Biochemist: How does an antibody grip a surface that mixes exposed aromatic rings with charged side chains? The rings need covering, yet burying a charge without a partner is costly.

Structural biologist: That is the problem posed by cold shock protein CspA from Rhodobacterales. The structures and binding changes here all come from computation, not measurement.

Biochemist: The target sequence is: MPSGTVKWFNTTKGYGFIEPDEGGKDVFVHISQVERSGLTGLSDNMKVGYELTEGRDGRQMAGDIRPL

The starting antibody Fv, numbered sequentially along each chain, is: VH: QVQLLESGGKLVKPGGSLRLSCAASGFTFSDYGMIWIRQAPGKGLEWISYITPILGRAIYADSLMGRFTISRDNAKNSLYLQMNSLRTEDTAVYYCAREDVYLNDDTDEVIDYSHWGQGTLVTVSS VL: DIVMTQSPLSLPVTPGEPASISCRSSQSLLDIRGKNDLEWYLQKPGQSPQLLIYLASNRFSGVPDRFSGSGSGTDFTLKISRVEAEDAGVYYCMQSLEIPYTFGGGTKVEIK

In silico complex, binder last:
Amino acid sequence: MPSGTVKWFNTTKGYGFIEPDEGGKDVFVHISQVERSGLTGLSDNMKVGYELTEGRDGRQMAGDIRPL
Amino acid sequence: QVQLLESGGKLVKPGGSLRLSCAASGFTFSDYGMIWIRQAPGKGLEWISYITPILGRAIYADSLMGRFTISRDNAKNSLYLQMNSLRTEDTAVYYCAREDVYLNDDTDEVIDYSHWGQGTLVTVSS
Amino acid sequence: DIVMTQSPLSLPVTPGEPASISCRSSQSLLDIRGKNDLEWYLQKPGQSPQLLIYLASNRFSGVPDRFSGSGSGTDFTLKISRVEAEDAGVYYCMQSLEIPYTFGGGTKVEIK
């Protein structure tokens, strides 16, 4: 299961990025997936597990987000 | 194609109430945050409120001080603005807009407010 | 609130000539990514605003390349290299760094 650290998240703008533990490109995360995961937002430097999913524009983003 | 259509604007007396609606189509409504923005006649644009996609958490401009309530019904693809204790300075065209958060291919850039409705006019006058 | 100041308030332009619009913010619009959270909109007569430029310098899809944005921090400029009749309307800058998002007062571009 993918995991990483929230690099930053802005609740008002509705998005942020996760730095993957395995390296590679930062993973985009949108407020809709955060809320679908039962969370109201994400905190900077928060450790999370997640799944890669197809976003609204067909590109990958984080979903099924769980605090670790 | 994305469509946003506001309705409910009309003439009301000061102190009155009015509910605006915004009907959305052409996209998955529950994937997007939604915004109300207004424009007084001959004046500039004023951001009013934002509501999150799923939990419906609302954020308001301080100037509204609890008189307006944003809400959404994802089953009906609809956004609402309940306006109470209306004042003459609330006279404006009210627009709904979709939060547009998606990536540019080459840079993780984000686009705000690319889709607006046509607006609905609220007139508050004696 | 972040105050956005535009100049000029009115800009009459001869077709085919360049136009330049200034926007200044009361504080820096650089976000944590190093991007400027500044957008430009055009509101044509009788229409809702349409997005032209996002993050200070990026043209939105379908916007002609005669439109360009520049600037950083607190000072931003929108340029139209060769104004056309369809460019008439009111141009607004908006900061999207922090709530409440705020707009400049507008610059009315008129074709002479």

What does heavy-chain p.Leu55Lys do in CDR-H2?

Structural biologist: Computed binding goes down. Lysine keeps leucine's contacts with target Glu35 and Thr40 and adds Gly38 and Leu39. However, heavy-chain Val101 loses target Tyr15 and heavy-chain Leu103 loses target Phe17, which may outweigh the added reach.

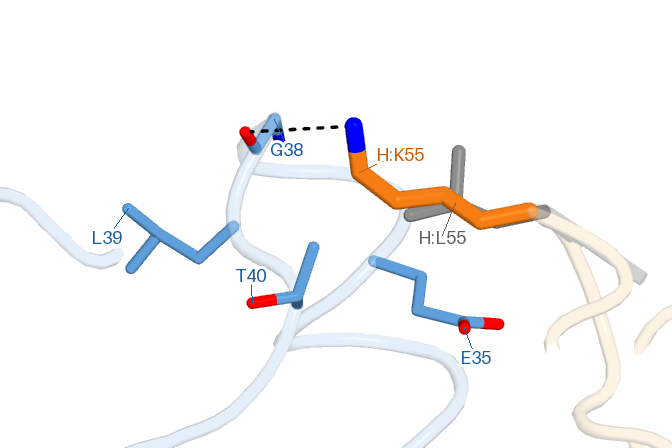
Heavy-chain p.Leu55Lys beside target Glu35, Gly38, Leu39 and Thr40, with the old side chain gray, the new one orange and target residues blue. Only one of the repeated predictions is pictured each time, with dashes for its possible hydrogen bonds; the text follows the consensus of the predictions, so the two can differ.

Biochemist: And heavy-chain p.Thr52Ser, in the same loop?

Structural biologist: Predicted binding is essentially unchanged. Both side chains hydrogen-bond to target Glu35, so threonine's methyl group seems dispensable. The starting design remains the incumbent, the best so far.

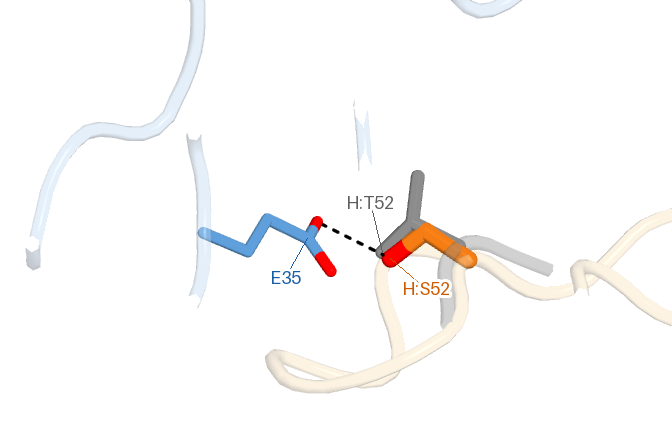
Heavy-chain p.Thr52Ser beside target Glu35.

Biochemist: What about heavy-chain p.Leu103Tyr in CDR-H3?

Structural biologist: It is predicted to strengthen binding, and this mutant becomes the incumbent. Like leucine, tyrosine lies against target Phe17 and Phe28, and its ring plausibly suits those aromatic neighbours better. A backbone hydrogen bond to target Arg59 goes, but heavy-chain Tyr102 now meets target Arg56 and Asp57, and heavy-chain Asp105 gains a backbone hydrogen bond with target Lys25.

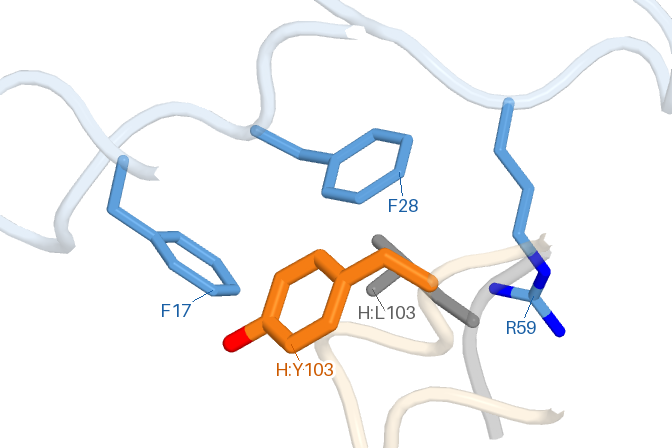
Heavy-chain p.Leu103Tyr with target Phe17, Phe28 and Arg59.

Biochemist: Suppose heavy-chain p.Pro53Asp, p.Tyr102Phe and p.Asn104Gly come together.

Structural biologist: The predicted loss is large. In the incumbent, CDR-H2's Pro53 rests on target Ile31 and Ser32, while CDR-H3's Tyr102 meets target Arg56 and Asp57 and its Asn104 meets target Arg59. The mutant cannot be placed reliably, so its contacts are unknown. A charge beside isoleucine or a floppier loop could be responsible.

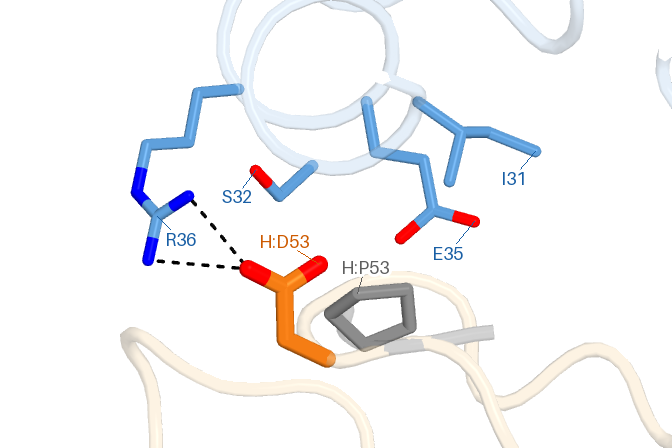
Heavy-chain p.Pro53Asp near target Ile31, Ser32, Glu35 and Arg36.

Biochemist: How does heavy-chain p.Leu55Glu fare?

Structural biologist: Computed binding holds level, so the incumbent stays. Glutamate loses target Thr40 but keeps the backbone hydrogen bond and packing with Glu35. Tolerating a like charge suggests that the backbone matters more here than the side chain.

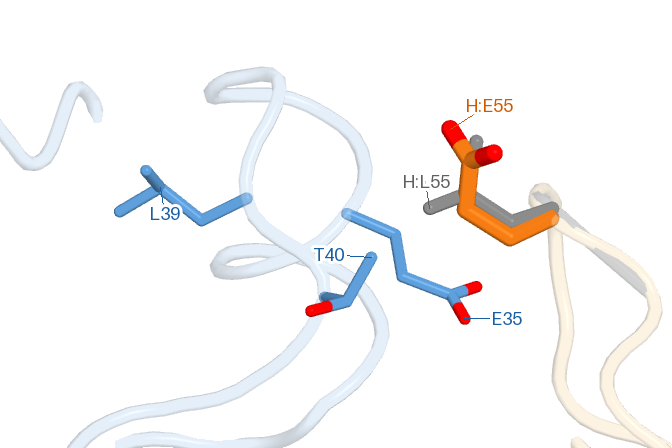
Heavy-chain p.Leu55Glu with target Glu35, Leu39 and Thr40.

Biochemist: What of heavy-chain p.Leu55Lys with light-chain p.Ile32Lys in CDR-L1 and p.Ser96Asn in CDR-L3?

Structural biologist: The mutant is predicted to bind about as well, and is not kept. Heavy-chain Lys55 again reaches target Gly38 and Leu39. Light-chain Lys32 settles on target Trp8, where isoleucine has no steady hold in the incumbent, and Asn96 preserves serine's backbone bond to target Lys13. Heavy-chain Glu99 loses its hydrogen bond to target His30, so gains and losses may cancel.

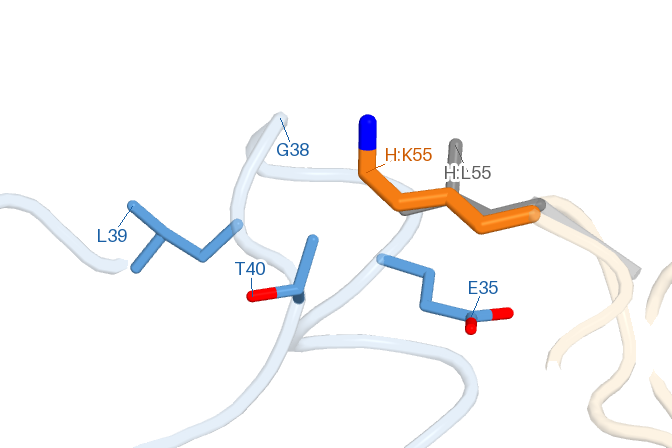
Heavy-chain p.Leu55Lys with target Glu35, Gly38, Leu39 and Thr40.

Biochemist: And heavy-chain p.Ser30Leu in CDR-H1, with heavy-chain p.Leu55Met and light-chain p.Leu97Ala?

Structural biologist: There is no clear predicted change, and the incumbent stands. Heavy-chain Leu30 gives up serine's hydrogen bonds to target Arg36, while Met55 extends to target Gly38 and Leu39, perhaps compensating. Light-chain position 97 only grazes target Lys13 either way.

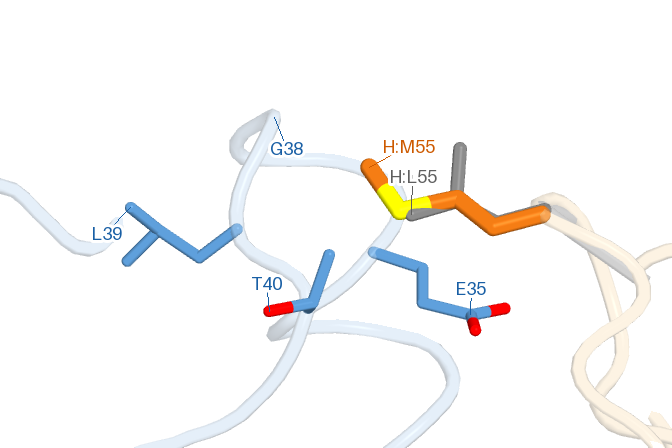
Heavy-chain p.Leu55Met beside target Glu35, Gly38, Leu39 and Thr40.

Biochemist: What does light-chain p.Arg33Leu do in CDR-L1?

Structural biologist: It leaves computed binding about where it is. Arginine spans target Trp8 and Phe17, whereas leucine reaches only Phe17. The positive charge appears unnecessary, though nothing is gained and arginine stays.

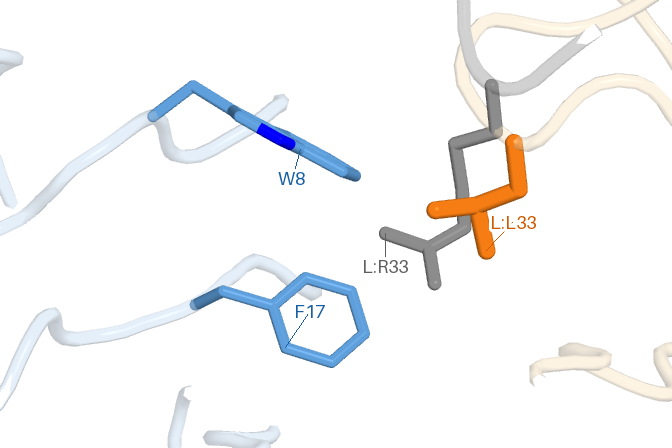
Light-chain p.Arg33Leu with target Trp8 and Phe17.

Biochemist: Take heavy-chain p.Tyr103Phe and p.Val110Lys, both in CDR-H3, with light-chain p.Arg33Lys.

Structural biologist: Computed binding goes down sharply. All the original residues touch target Phe17, and none of the replacements does. Heavy-chain Phe103 keeps target Phe28, heavy-chain Lys110 hardly reaches the target Tyr15 that valine covers, and light-chain Lys33 keeps only target Trp8. Uncovering the aromatic patch is a likely cause, but no mutation can be singled out.

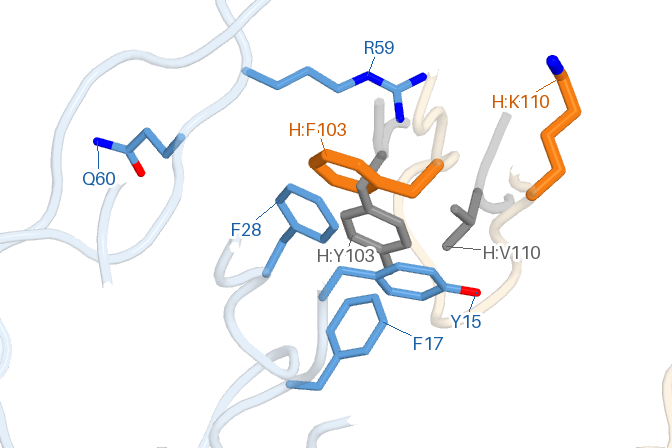
Heavy-chain p.Tyr103Phe and p.Val110Lys near target Tyr15, Phe17, Phe28 and Arg59.

Biochemist: What about heavy-chain p.Ser30Asp, p.Leu55Lys and p.Val101Ile?

Structural biologist: This is a predicted gain, and all are carried into a new incumbent. Asp30 keeps the backbone bond to target Arg36 and turns serine's side-chain hydrogen bond into a salt bridge. Lys55 adds target Gly38 and Leu39. In CDR-H3, Ile101 retains valine's contacts with target Tyr15, His30 and Arg56, offering more nonpolar bulk. Lysine alone brings a predicted loss in the starting design, so its companions may be responsible, but neither is isolated.

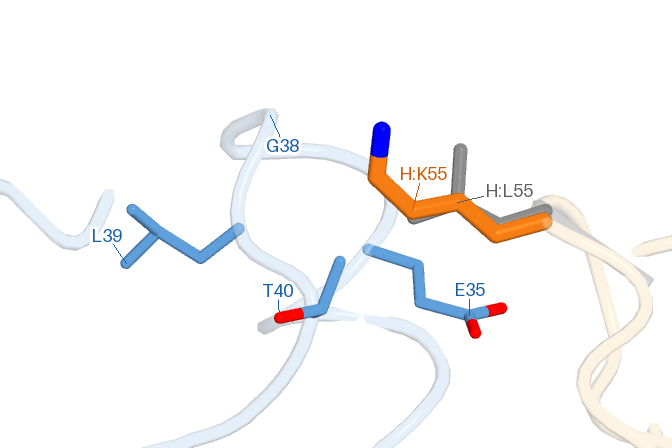
Heavy-chain p.Leu55Lys near target Glu35, Gly38, Leu39 and Thr40.

Biochemist: How about heavy-chain p.Tyr32Gln in CDR-H1?

Structural biologist: It is predicted to weaken binding, so tyrosine stays. The ring lies against target Arg56, which glutamine scarcely reaches. Heavy-chain Asp31 also loses that arginine, and although heavy-chain Asp100 gains a salt bridge to it, heavy-chain Arg98 brings a like charge close. The ring probably helps seat the target's arginine.

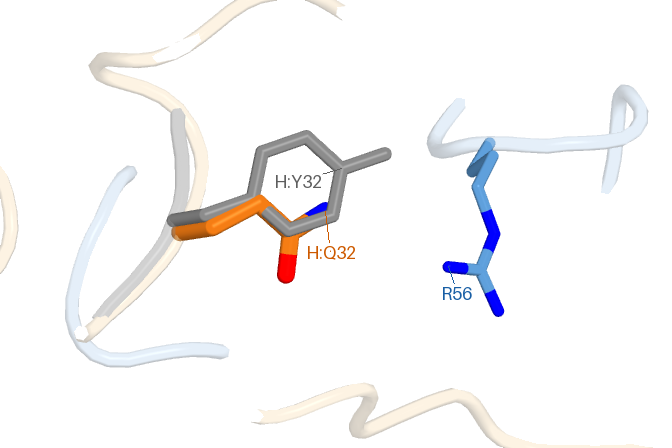
Heavy-chain p.Tyr32Gln beside target Arg56.

Biochemist: And light-chain p.Leu97Trp in CDR-L3?

Structural biologist: Predicted binding hardly moves, and leucine stays. Both residues merely brush target Lys13, so the larger ring apparently finds nothing to cover.

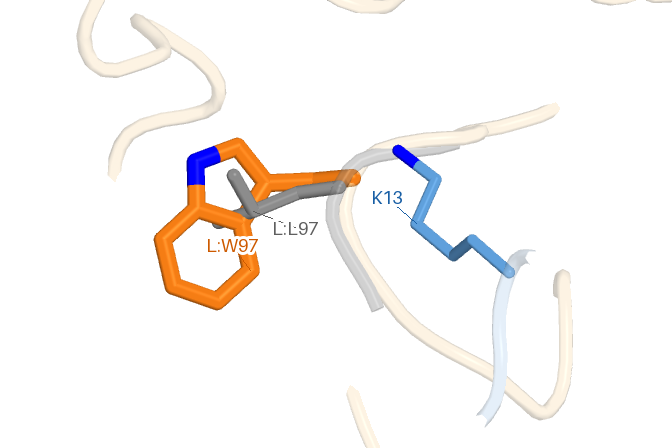
Light-chain p.Leu97Trp near target Lys13.

Biochemist: What happens with heavy-chain p.Asp31Trp and p.Asp100Tyr, plus light-chain p.Arg33Ile?

Structural biologist: The mutant is predicted to bind worse and is dropped. Heavy-chain Trp31 lies along target Arg36, Gly55 and Arg56 but forfeits aspartate's salt bridge to Arg36. Heavy-chain position 100 remains marginal to target Arg56, and light-chain Ile33 still covers target Trp8 and Phe17. Removing acids near arginines may be the cost, though heavy-chain Glu99 also loses target His30.

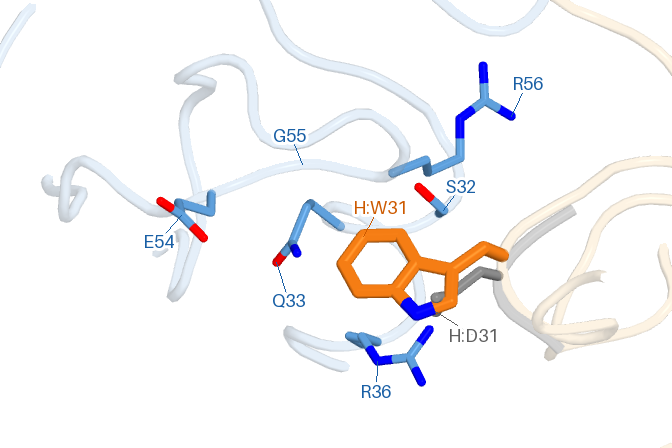
Heavy-chain p.Asp31Trp with target Arg36, Gly55 and Arg56.

Biochemist: Consider heavy-chain p.Asp31Glu, p.Tyr32Glu and p.Arg57Asn.

Structural biologist: Computed binding goes down steeply, leaving the incumbent in place. Glu31 loses aspartate's hold on target Arg36 and Arg56. Glu32 forms a salt bridge with Arg56, but heavy-chain Glu99 loses its own. In CDR-H2, Asn57 lacks arginine's hydrogen bond to the backbone of target Thr11. The mutations are confounded, but they suggest that placement matters more than total charge.

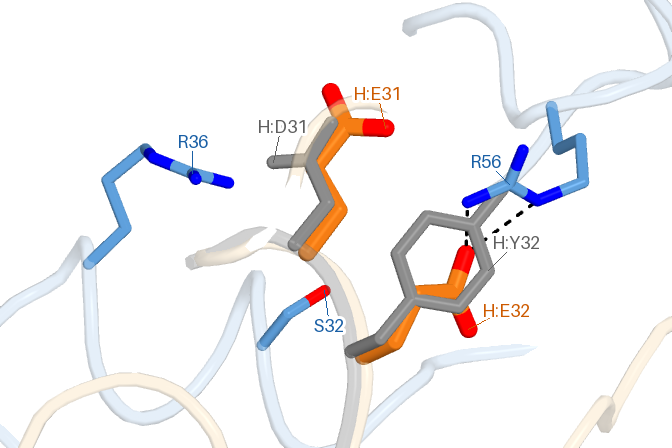
Heavy-chain p.Asp31Glu and p.Tyr32Glu near target Ser32, Arg36 and Arg56.

Biochemist: And heavy-chain p.Tyr103Leu with light-chain p.Ile99Gln and p.Tyr101Gln?

Structural biologist: That gives a large predicted loss. Heavy-chain Leu103 still touches target Phe17 and Phe28, but reverses an earlier predicted gain. In CDR-L3, both glutamines lose the original packing against target Lys13, and Gln99 keeps only Thr12. Both the missing ring and the exposed lysine stem plausibly contribute.

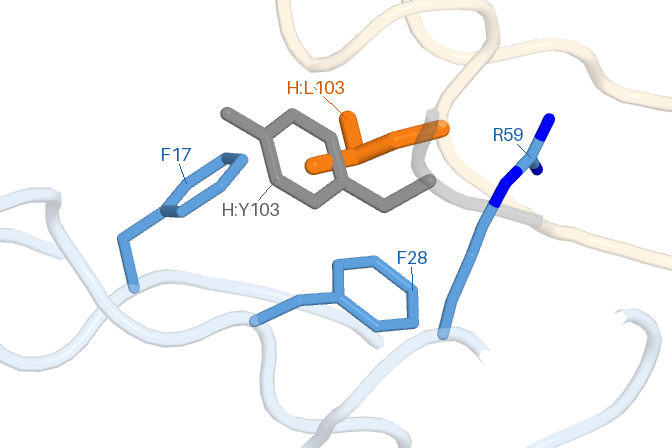
Heavy-chain p.Tyr103Leu with target Phe17, Phe28 and Arg59.

Biochemist: Which design comes out best overall?

Structural biologist: The one carrying heavy-chain p.Ser30Asp, p.Leu55Lys, p.Val101Ile and p.Leu103Tyr. It is predicted to bind far better than the start, with a confidently modelled interface.

Its sequence is: VH: QVQLLESGGKLVKPGGSLRLSCAASGFTFDDYGMIWIRQAPGKGLEWISYITPIKGRAIYADSLMGRFTISRDNAKNSLYLQMNSLRTEDTAVYYCAREDIYYNDDTDEVIDYSHWGQGTLVTVSS VL: DIVMTQSPLSLPVTPGEPASISCRSSQSLLDIRGKNDLEWYLQKPGQSPQLLIYLASNRFSGVPDRFSGSGSGTDFTLKISRVEAEDAGVYYCMQSLEIPYTFGGGTKVEIK

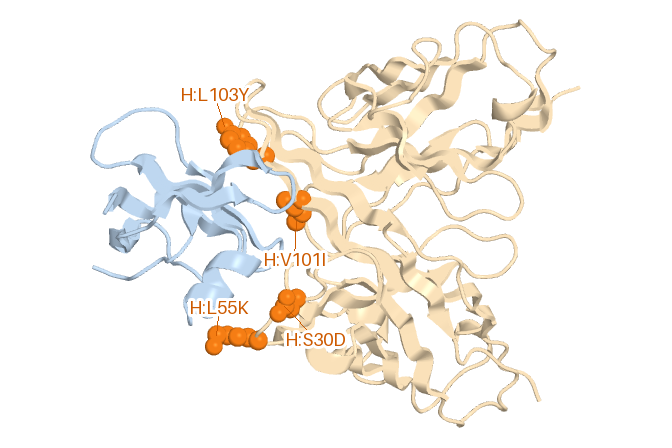
The final complex, with the target pale blue, the binder pale orange and the side chains that differ from the start as orange spheres.

Biochemist: So what does this target want?

Structural biologist: The predictions favor covering its aromatic patch: tyrosine at heavy-chain 103 on target Phe17 and Phe28, branched nonpolar residues at heavy-chain 101 and 110 on target Tyr15, and arginine or leucine at light-chain 33. Around target Arg36 and Arg56, they favor aspartates at heavy-chain 30 and 31, tyrosine at 32 and glutamate at 99. Target Glu35 takes a hydroxyl at heavy-chain 52 and backbone bonds from 54 and 55, while target Lys13 takes light-chain Asp37 and packing from Ile99 and Tyr101. Support is firmest for heavy-chain Tyr103 and Tyr32, whose effects are isolated. Avoid uncovering the target's rings, swapping packed tyrosines for polar side chains, or disturbing the acids paired with its arginines, and expect little from extra bulk at the rim.